A methionine on a strand, with hydrophobic neighbours and an arginine-bearing loop nearby, marks this site on an acetyltransferase from Pseudomonadota.

The target: MTDPVITYTETGGKGRYLARVDGIDAEAELTLSKMSDRAIIVDHTGVPDALRGQGIGAALARRVIEDARAAGQRIVPLCPFFKAYAHRHREELADVIQW

The starting minibinder, 94 residues long: QFEILQLEIPAGNYSFYLFVEADKNGNVEKIFVNVMNKNPGRPPSAKTKKKIEALAKELKALAEKYKDLSADEFMKKMAELGDELAERFKKALQ

Predicted structure:
């Protein structure tokens, strides 16, 4: 299993993480809206069928959490996938997830 | 220190979320509206997307009218208005 390459772009108060795996012609994404400098909303996670079963959604979730912690931001989990992920890890994410 | 408060206004296959940042004194500082498609396998048509954007703008403008209330009173008022809006928003997006 090849580790995903994750990139991030931000435009007009919105952010988008993209994940690709070498050899697979598909992209997974996680999007956010910047509510303020101190709070973001994770509003969508999409993993195409070609990338399923490789932990790509979790990798995207870990990356946005890592970046939010580094930026001192809280995350509102709105998208169902990310909300479920955050709930499963709620004890270790209590410092960053806004319920 | 700040608080983040939220209210969900369900409208069928969509939910309109009102998010609010309030300061430590209960003053509303930031109002933000986000819309979730509860059925992501069925993206909205261009016509429906325009309606969603218009309703989101309407909700934000309505919330801004009450920004001077304390955060607790603001959330109570918006919950009451949200109950009234939910059926109308649902019908508009059918």
């Amino acid at each position: 299993m090849t580790d995903p390459v994750i990139t991030y772009t931000e435009t007009g108060g919105k952010g988008r993480y993209l994940a690709r795996v070498d050899g697979i012609d598909a992209e997974a994404e996680l999007t956010l809206s910047k509510m303020s400098d101190r709070a973001i909303i994770v509003d969508h996670t999409g993993v195409p069928d070609a990338l399923r079963g490789q932990g790509i959604g979790a990798a995207l979730a870990r990356r946005v959490i890592e970046d939010a912690r580094a930026a001192g931001q809280r995350i509102v989990p709105l998208c169902p996938f990310f909300k479920a992920y955050a709930h499963r890890h709620r004890e270790e994410l209590a410092d960053v997830i806004q319920w | 220190q700040f608080e983040i408060l939220q209210l969900e206004i369900p409208a069928g296959n969509y939910s309109f979320y009102l998010f609010v940042e309030a300061d430590k004194n209960g003053n509303v500082e930031k109002i933000f509206v986000n819309v979730m498609n509860k059925n992501p396998g069925r993206p909205p048509s261009a016509k429906t997307k325009k309606k969603i954007e218009a309703l989101a703008k309407e909700l934000k403008a309505l919330a801004e009218k009450y920004k001077d209330l304390s955060a607790d009173e603001f959330m109570k008022k918006m919950a009451e208005l949200g109950d009234e809006l939910a059926e109308r928003f649902k019908k508009a997006l059918q």

All structures and binding outcomes here are computed predictions, not measurements. Mutated residues belong to the binder, and the partners they touch belong to the target. Each step starts from the current lead, the best design so far.

Q: Lys50 and Phe74 sit in binder helices, without steady target contact. What is the expected effect of Lys50 to Ala and Phe74 to Leu?

A: Binding is expected to improve, and both mutations are kept. Neither new residue makes steady contact, so the interface does not explain the gain.

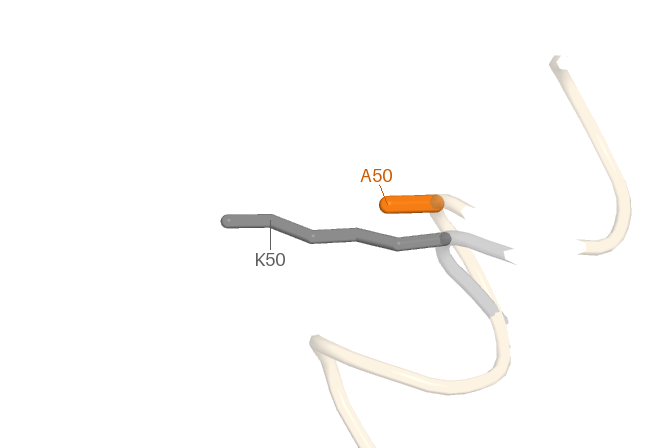
Lys50 to Ala, with the old side chain gray and the new orange; target residues, blue in other close-ups, are too distant to draw. In every panel, a dashed line is a polar contact in that particular model; the description keeps to bonds found in a majority of the models.

Q: On strand 3, Phe32 rests against Ser33, Met35 and Ile41, and Met36 against Leu78; helical Gly82 has no partner. Would Phe32 to Met, Met36 to Leu and Gly82 to Arg be preferred?

A: Yes, predicted binding is better, making this the current lead. Met32 keeps the same partners, Leu36 only grazes Leu78 and Pro80, and Arg82 makes no contact. No single mutation can be credited.

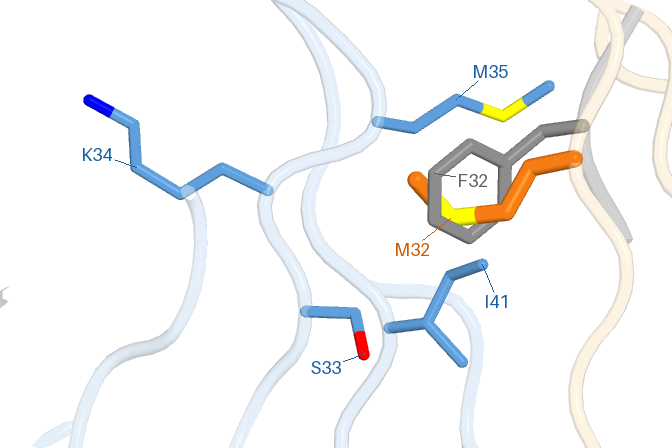
Phe32 to Met beside target Ser33, Met35 and Ile41.

Q: Ile4 on strand 1 touches Ala39, Val76 and Gln98. Glu21 on strand 2 touches Met35, hydrogen-bonds to Ser36 and forms a salt bridge with Arg38. Do Ile4 to Leu and Glu21 to Ile, with Met32 to Tyr, damage the interface?

A: Yes, predicted binding suffers greatly. Leu4 meets Met35 and Gln98, and Tyr32 keeps its position's partners. Ile21 retains only Met35, so the lost polar bonds are a likely cause.

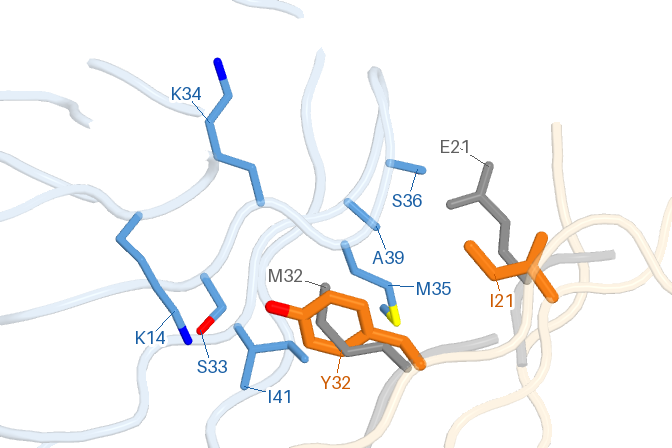
Met32 to Tyr and Glu21 to Ile near target Met35, Ser36 and Ile41.

Q: Loop residue Phe2 lies against Arg38 and Arg74. In the strands, Phe19 covers Met35, Ile41 and Val76, and Asn34 hydrogen-bonds to Ser33. Are Phe2 to Glu, Phe19 to Met and Asn34 to Gln an improvement or a liability?

A: A large predicted liability. Glu2 pairs with Arg38 and Gln34 still bonds to Ser33, while Met19 trades Val76 for Leu78. The salt bridge apparently cannot replace the aromatic packing.

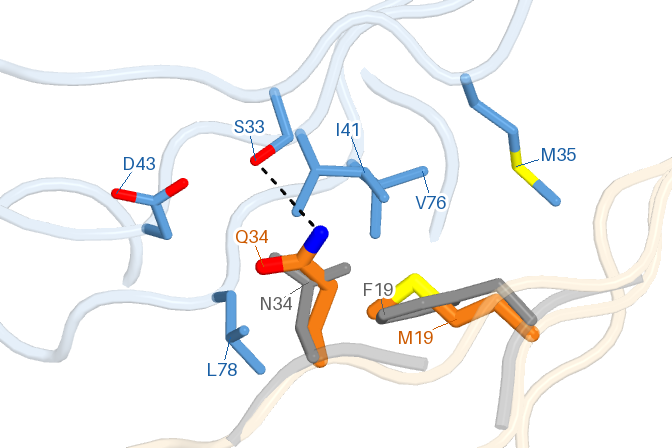
Phe19 to Met and Asn34 to Gln near target Ser33, Ile41 and Val76.

Q: Glu29 on strand 3 also pairs with Arg38. Should Glu29 to Gln, with Phe19 to Tyr and Met32 to Glu over Met35 and Ile41, enhance or reduce affinity?

A: A reduction is expected. Tyr19 keeps its partners, but Gln29 loses the salt bridge and Glu32 holds only Met35. A charge probably suits this hydrophobic patch poorly.

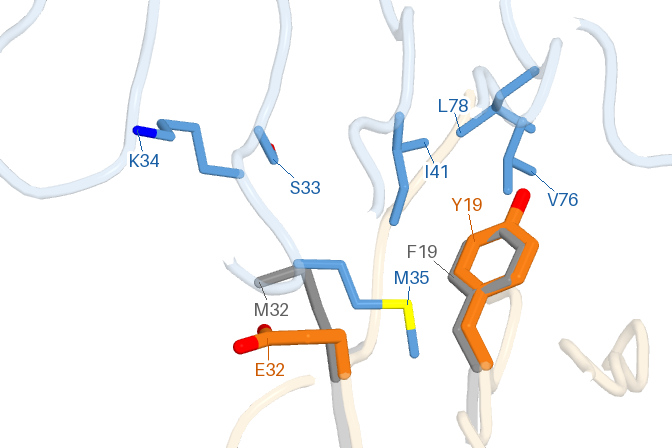
Phe19 to Tyr and Met32 to Glu over target Met35 and Ile41.

Q: Ile4 touches Val76, Glu21 and Glu29 pair with Arg38, and Met32 covers Ile41. Is binding gained or reduced with Ile4 to Tyr, Glu21 to Asp, Glu29 to Gln and Met32 to Trp?

A: Sharply reduced, in the prediction. The binder cannot be placed reliably, so crowding and weakened charge pairing are only guesses.

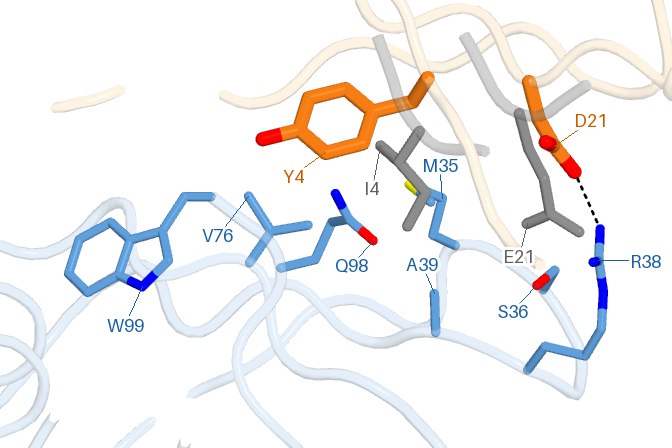
Ile4 to Tyr and Glu21 to Asp near target Ser36, Arg38 and Val76.

Q: Phe2 and Glu21 both contact Arg38, while Leu36 grazes Leu78 and Pro80. What should Phe2 to Tyr, Glu21 to Leu and Leu36 to Arg do?

A: They are expected to diminish binding greatly. Arg36 reaches Pro80, but Tyr2 loses Arg74, and Leu21 cannot bond to Ser36 or Arg38. Those losses probably dominate.

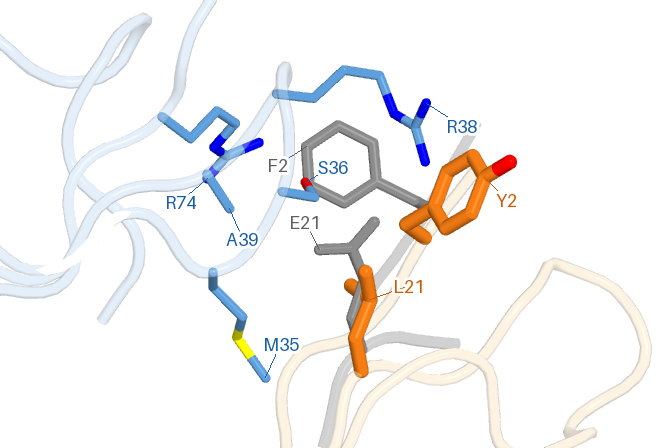
Glu21 to Leu and Phe2 to Tyr near target Ser36, Arg38 and Arg74.

Q: Gln6 on strand 1 brushes Val76 and Trp99; Asn34 contacts Ser33, Ile41 and Leu78. Would Gln6 to Ser and Asn34 to His, with Glu29 to Lys and Met32 to Tyr, beat the current lead?

A: No, predicted binding is about equal, and the lead stays. His34 hydrogen-bonds to Asp43 while Lys29 loses Arg38, so gain and loss may cancel.

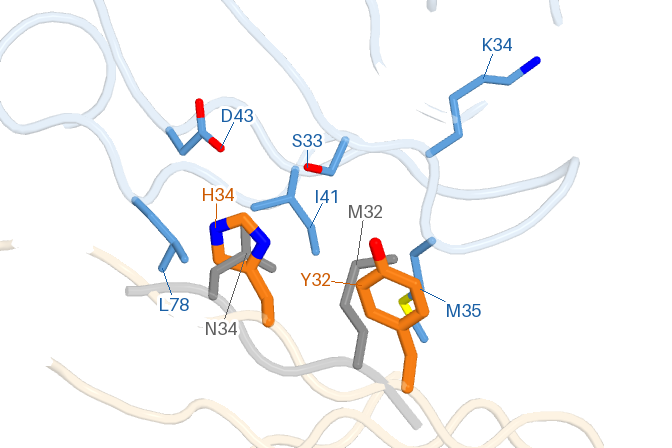
Asn34 to His and Met32 to Tyr near target Met35, Ile41 and Asp43.

Q: Met32 and Asn34 both contact Ser33 and Ile41; helical Leu55 and Lys90 have no partners. Do Met32 to Phe, Asn34 to His, Leu55 to Met and Lys90 to Arg damage the interface?

A: No, predicted binding benefits, and all four carry forward. Phe32 covers Met35 and Ile41, His34 bonds to Asp43, and binder Pro40 meets target His44. Gaining that bond while keeping Glu29 may help, though no mutation is isolated.

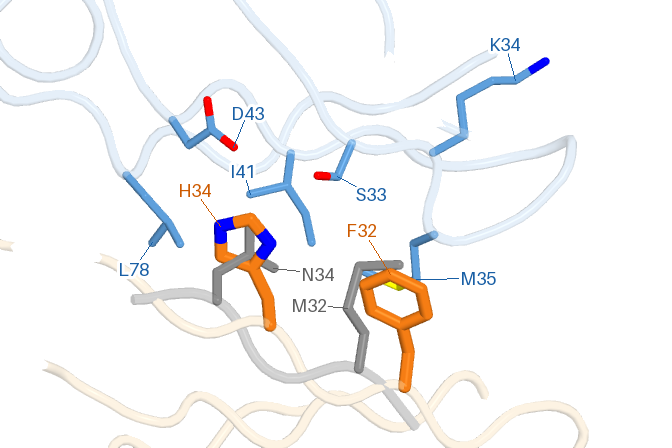
Asn34 to His and Met32 to Phe near target Met35, Ile41 and Asp43.

Q: Ile4 now touches Met35 and Gln98, and His34 touches Ile41 and Asp43. Do Ile4 to Phe and His34 to Arg help or hurt?

A: They hurt predicted binding badly. Phe4 adds Ala39, but Arg34 leaves Asp43 for Ser33 and approaches target Lys14, where like charges probably repel.

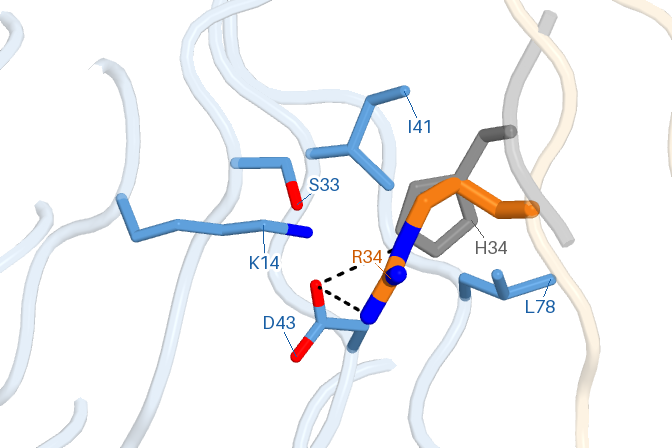
His34 to Arg near target Lys14, Ser33 and Asp43.

Q: In the strands, Glu3 skims Arg74, Tyr17 leans on Leu78, and Phe19 and Phe32 share Met35 and Ile41. Should Glu3 to Phe, Tyr17 to Leu, Phe19 to Val and Phe32 to Met raise or lower affinity?

A: A steep fall is expected. Val19 loses Val76, Met32 loses Ile41, and binder His34 loses its Asp43 bond. Smaller side chains likely leave the patch underfilled.

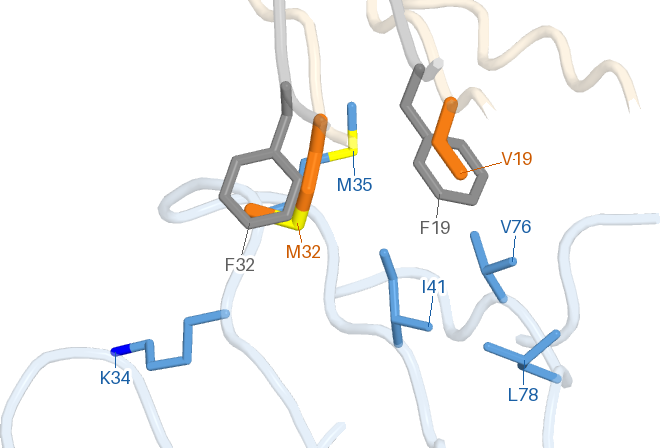
Phe19 to Val and Phe32 to Met over target Met35, Ile41 and Val76.

Q: Glu21 bonds to Ser36 and Arg38, Leu36 skims Asp43 and Leu78, and loop residue Pro40 touches His44. Is binding gained or reduced with Glu21 to Tyr, Leu36 to His and Pro40 to Asn?

A: Modelled binding is much reduced. Tyr21 keeps the Ser36 bond and His36 meets Leu78, but the salt bridge and His44 contact disappear, plausibly causing the drop.

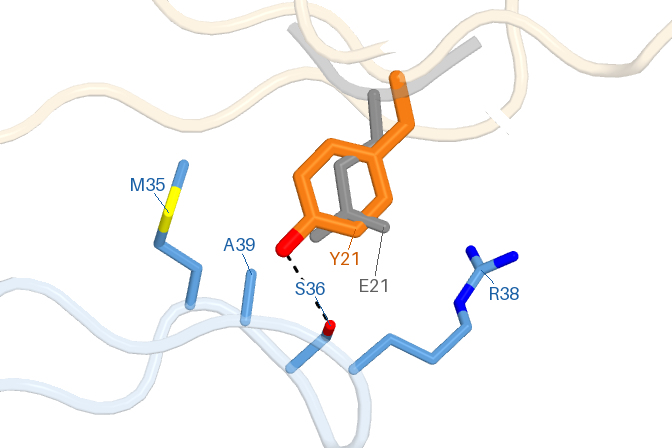
Glu21 to Tyr beside target Met35, Ser36 and Arg38.

Q: Gln6 brushes Leu78 and Trp99, Tyr17 covers Leu78, and Glu21 holds Ser36 and Arg38. What follows from Gln6 to Ile, Tyr17 to Ile and Glu21 to Ile?

A: Far weaker binding is expected. Ile17 keeps Leu78, but Ile6 loses contact and Ile21 only grazes the target, again suggesting that the glutamate's bonds matter.

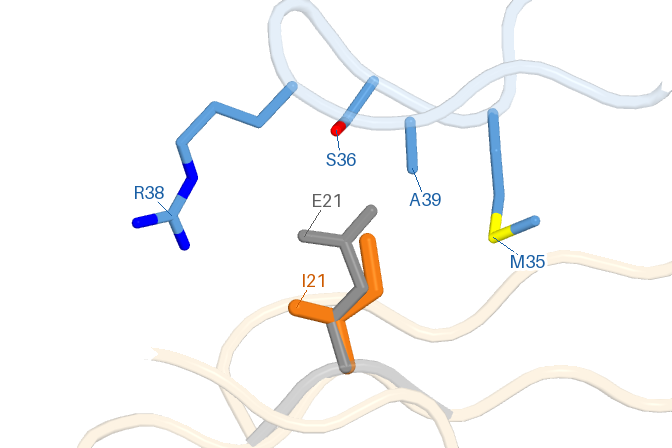
Glu21 to Ile beside target Met35, Ser36 and Arg38.

Q: Phe19 and Glu21 both lie against Met35. Would Phe19 to Val and Glu21 to Arg be preferred?

A: No, the current lead is predicted to bind far better. No dependable arrangement emerges; reduced packing and repulsion from target Arg38 are possible reasons.

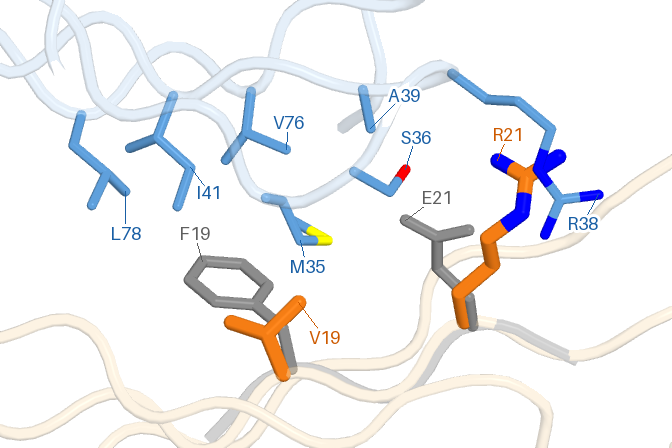
Glu21 to Arg and Phe19 to Val, laid onto the earlier design's pose, near target Met35, Arg38 and Ile41.

Q: Phe2 contacts Arg38 and Arg74, Phe19 the hydrophobic patch, and Glu21 Ser36 and Arg38. Do Phe2 to Tyr, Phe19 to Asp and Glu21 to Asp harm the interface?

A: Yes, computed binding suffers severely, and the binder's placement is uncertain. Burying Asp19 would probably be costly, and the shorter Asp21 may not reach its partners.

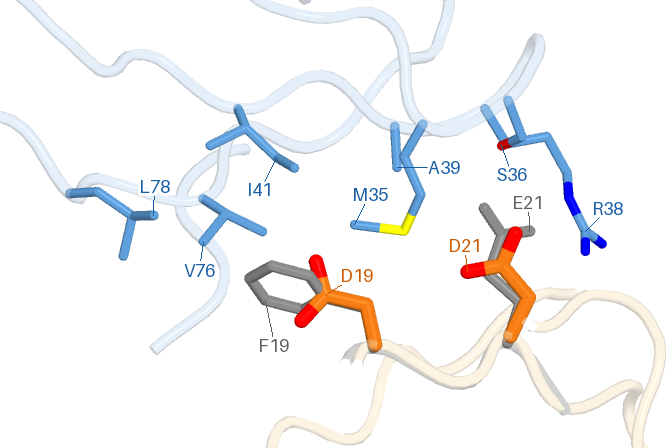
Phe19 to Asp and Glu21 to Asp, laid onto the earlier design's pose, near target Met35, Arg38 and Ile41.

Q: Phe2's backbone bonds to Arg74, and His34 bonds to Asp43. Are Phe2 to Trp and His34 to Met an asset or a liability?

A: A predicted liability. Trp2 preserves its position's contacts, while Met34 touches Ile41, Asp43 and Leu78 without the hydrogen bond, which may explain the decline.

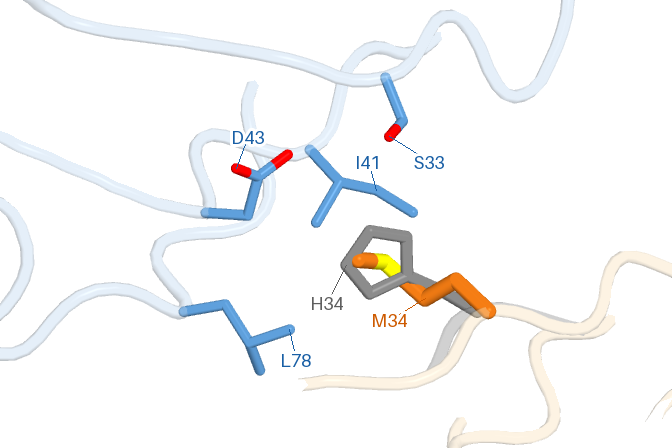
His34 to Met near target Ile41, Asp43 and Leu78.

Q: Phe2 rests on Arg38 and Arg74, Ile4 on Met35 and Gln98, and Tyr17 on Leu78. Should Phe2 to Glu, Ile4 to Leu and Tyr17 to Lys enhance or reduce affinity?

A: A large reduction is expected. Lys17 keeps Leu78, but Glu2 hardly reaches the arginines, and the backbone bonds to Arg74 and Gln98 vanish, probably loosening this edge.

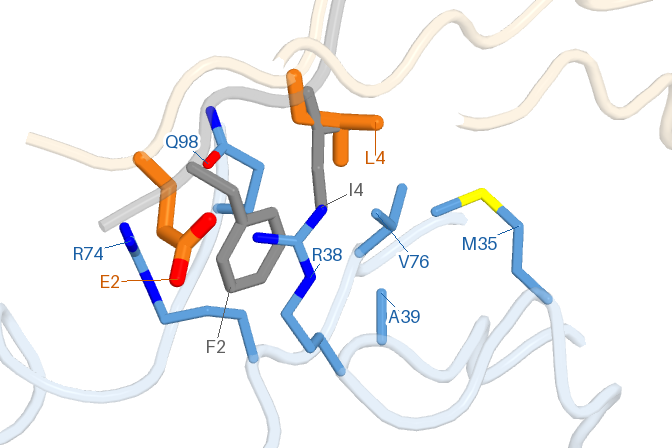
Ile4 to Leu and Phe2 to Glu near target Arg38, Arg74 and Gln98.

The best design comes from the ninth step, with a confidently modelled interface and far better predicted binding than the start. It carries Ala50, Leu74, Leu36, Arg82, His34, Met55 and Arg90, with Phe32 restored.

Its sequence: QFEILQLEIPAGNYSFYLFVEADKNGNVEKIFVHVLNKNPGRPPSAKTKAKIEAMAKELKALAEKYKDLSADELMKKMAELRDELAERFRKALQ

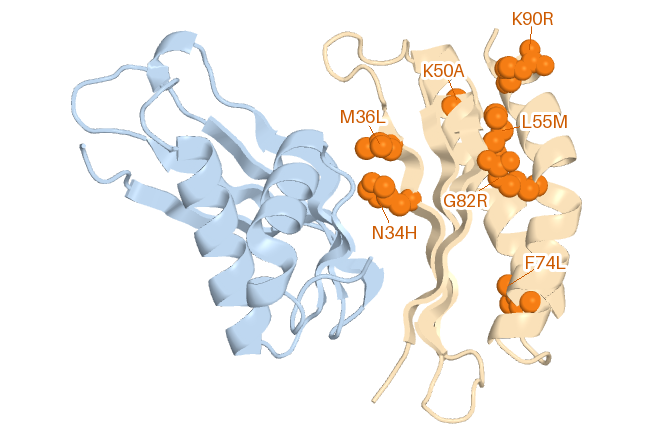
The final complex, target pale blue and binder pale orange, with side chains that differ from the start as orange spheres.

The predictions favor large hydrophobic side chains at the centre: binder Phe19 and Phe32 over target Met35 and Ile41, with Tyr17 on Leu78. At the edges they favor Phe2 against Arg38 and Arg74, Ile4 beside Gln98, and Pro40 on His44. The preferred polar residues are Glu21 for Ser36 and Arg38, Glu29 for Arg38, and His34 for Asp43.

They disfavor shrinking or charging the central side chains, replacing Glu21, and putting arginine at binder position 34, near target Lys14. Because the mutations come in groups, each preference remains an inference.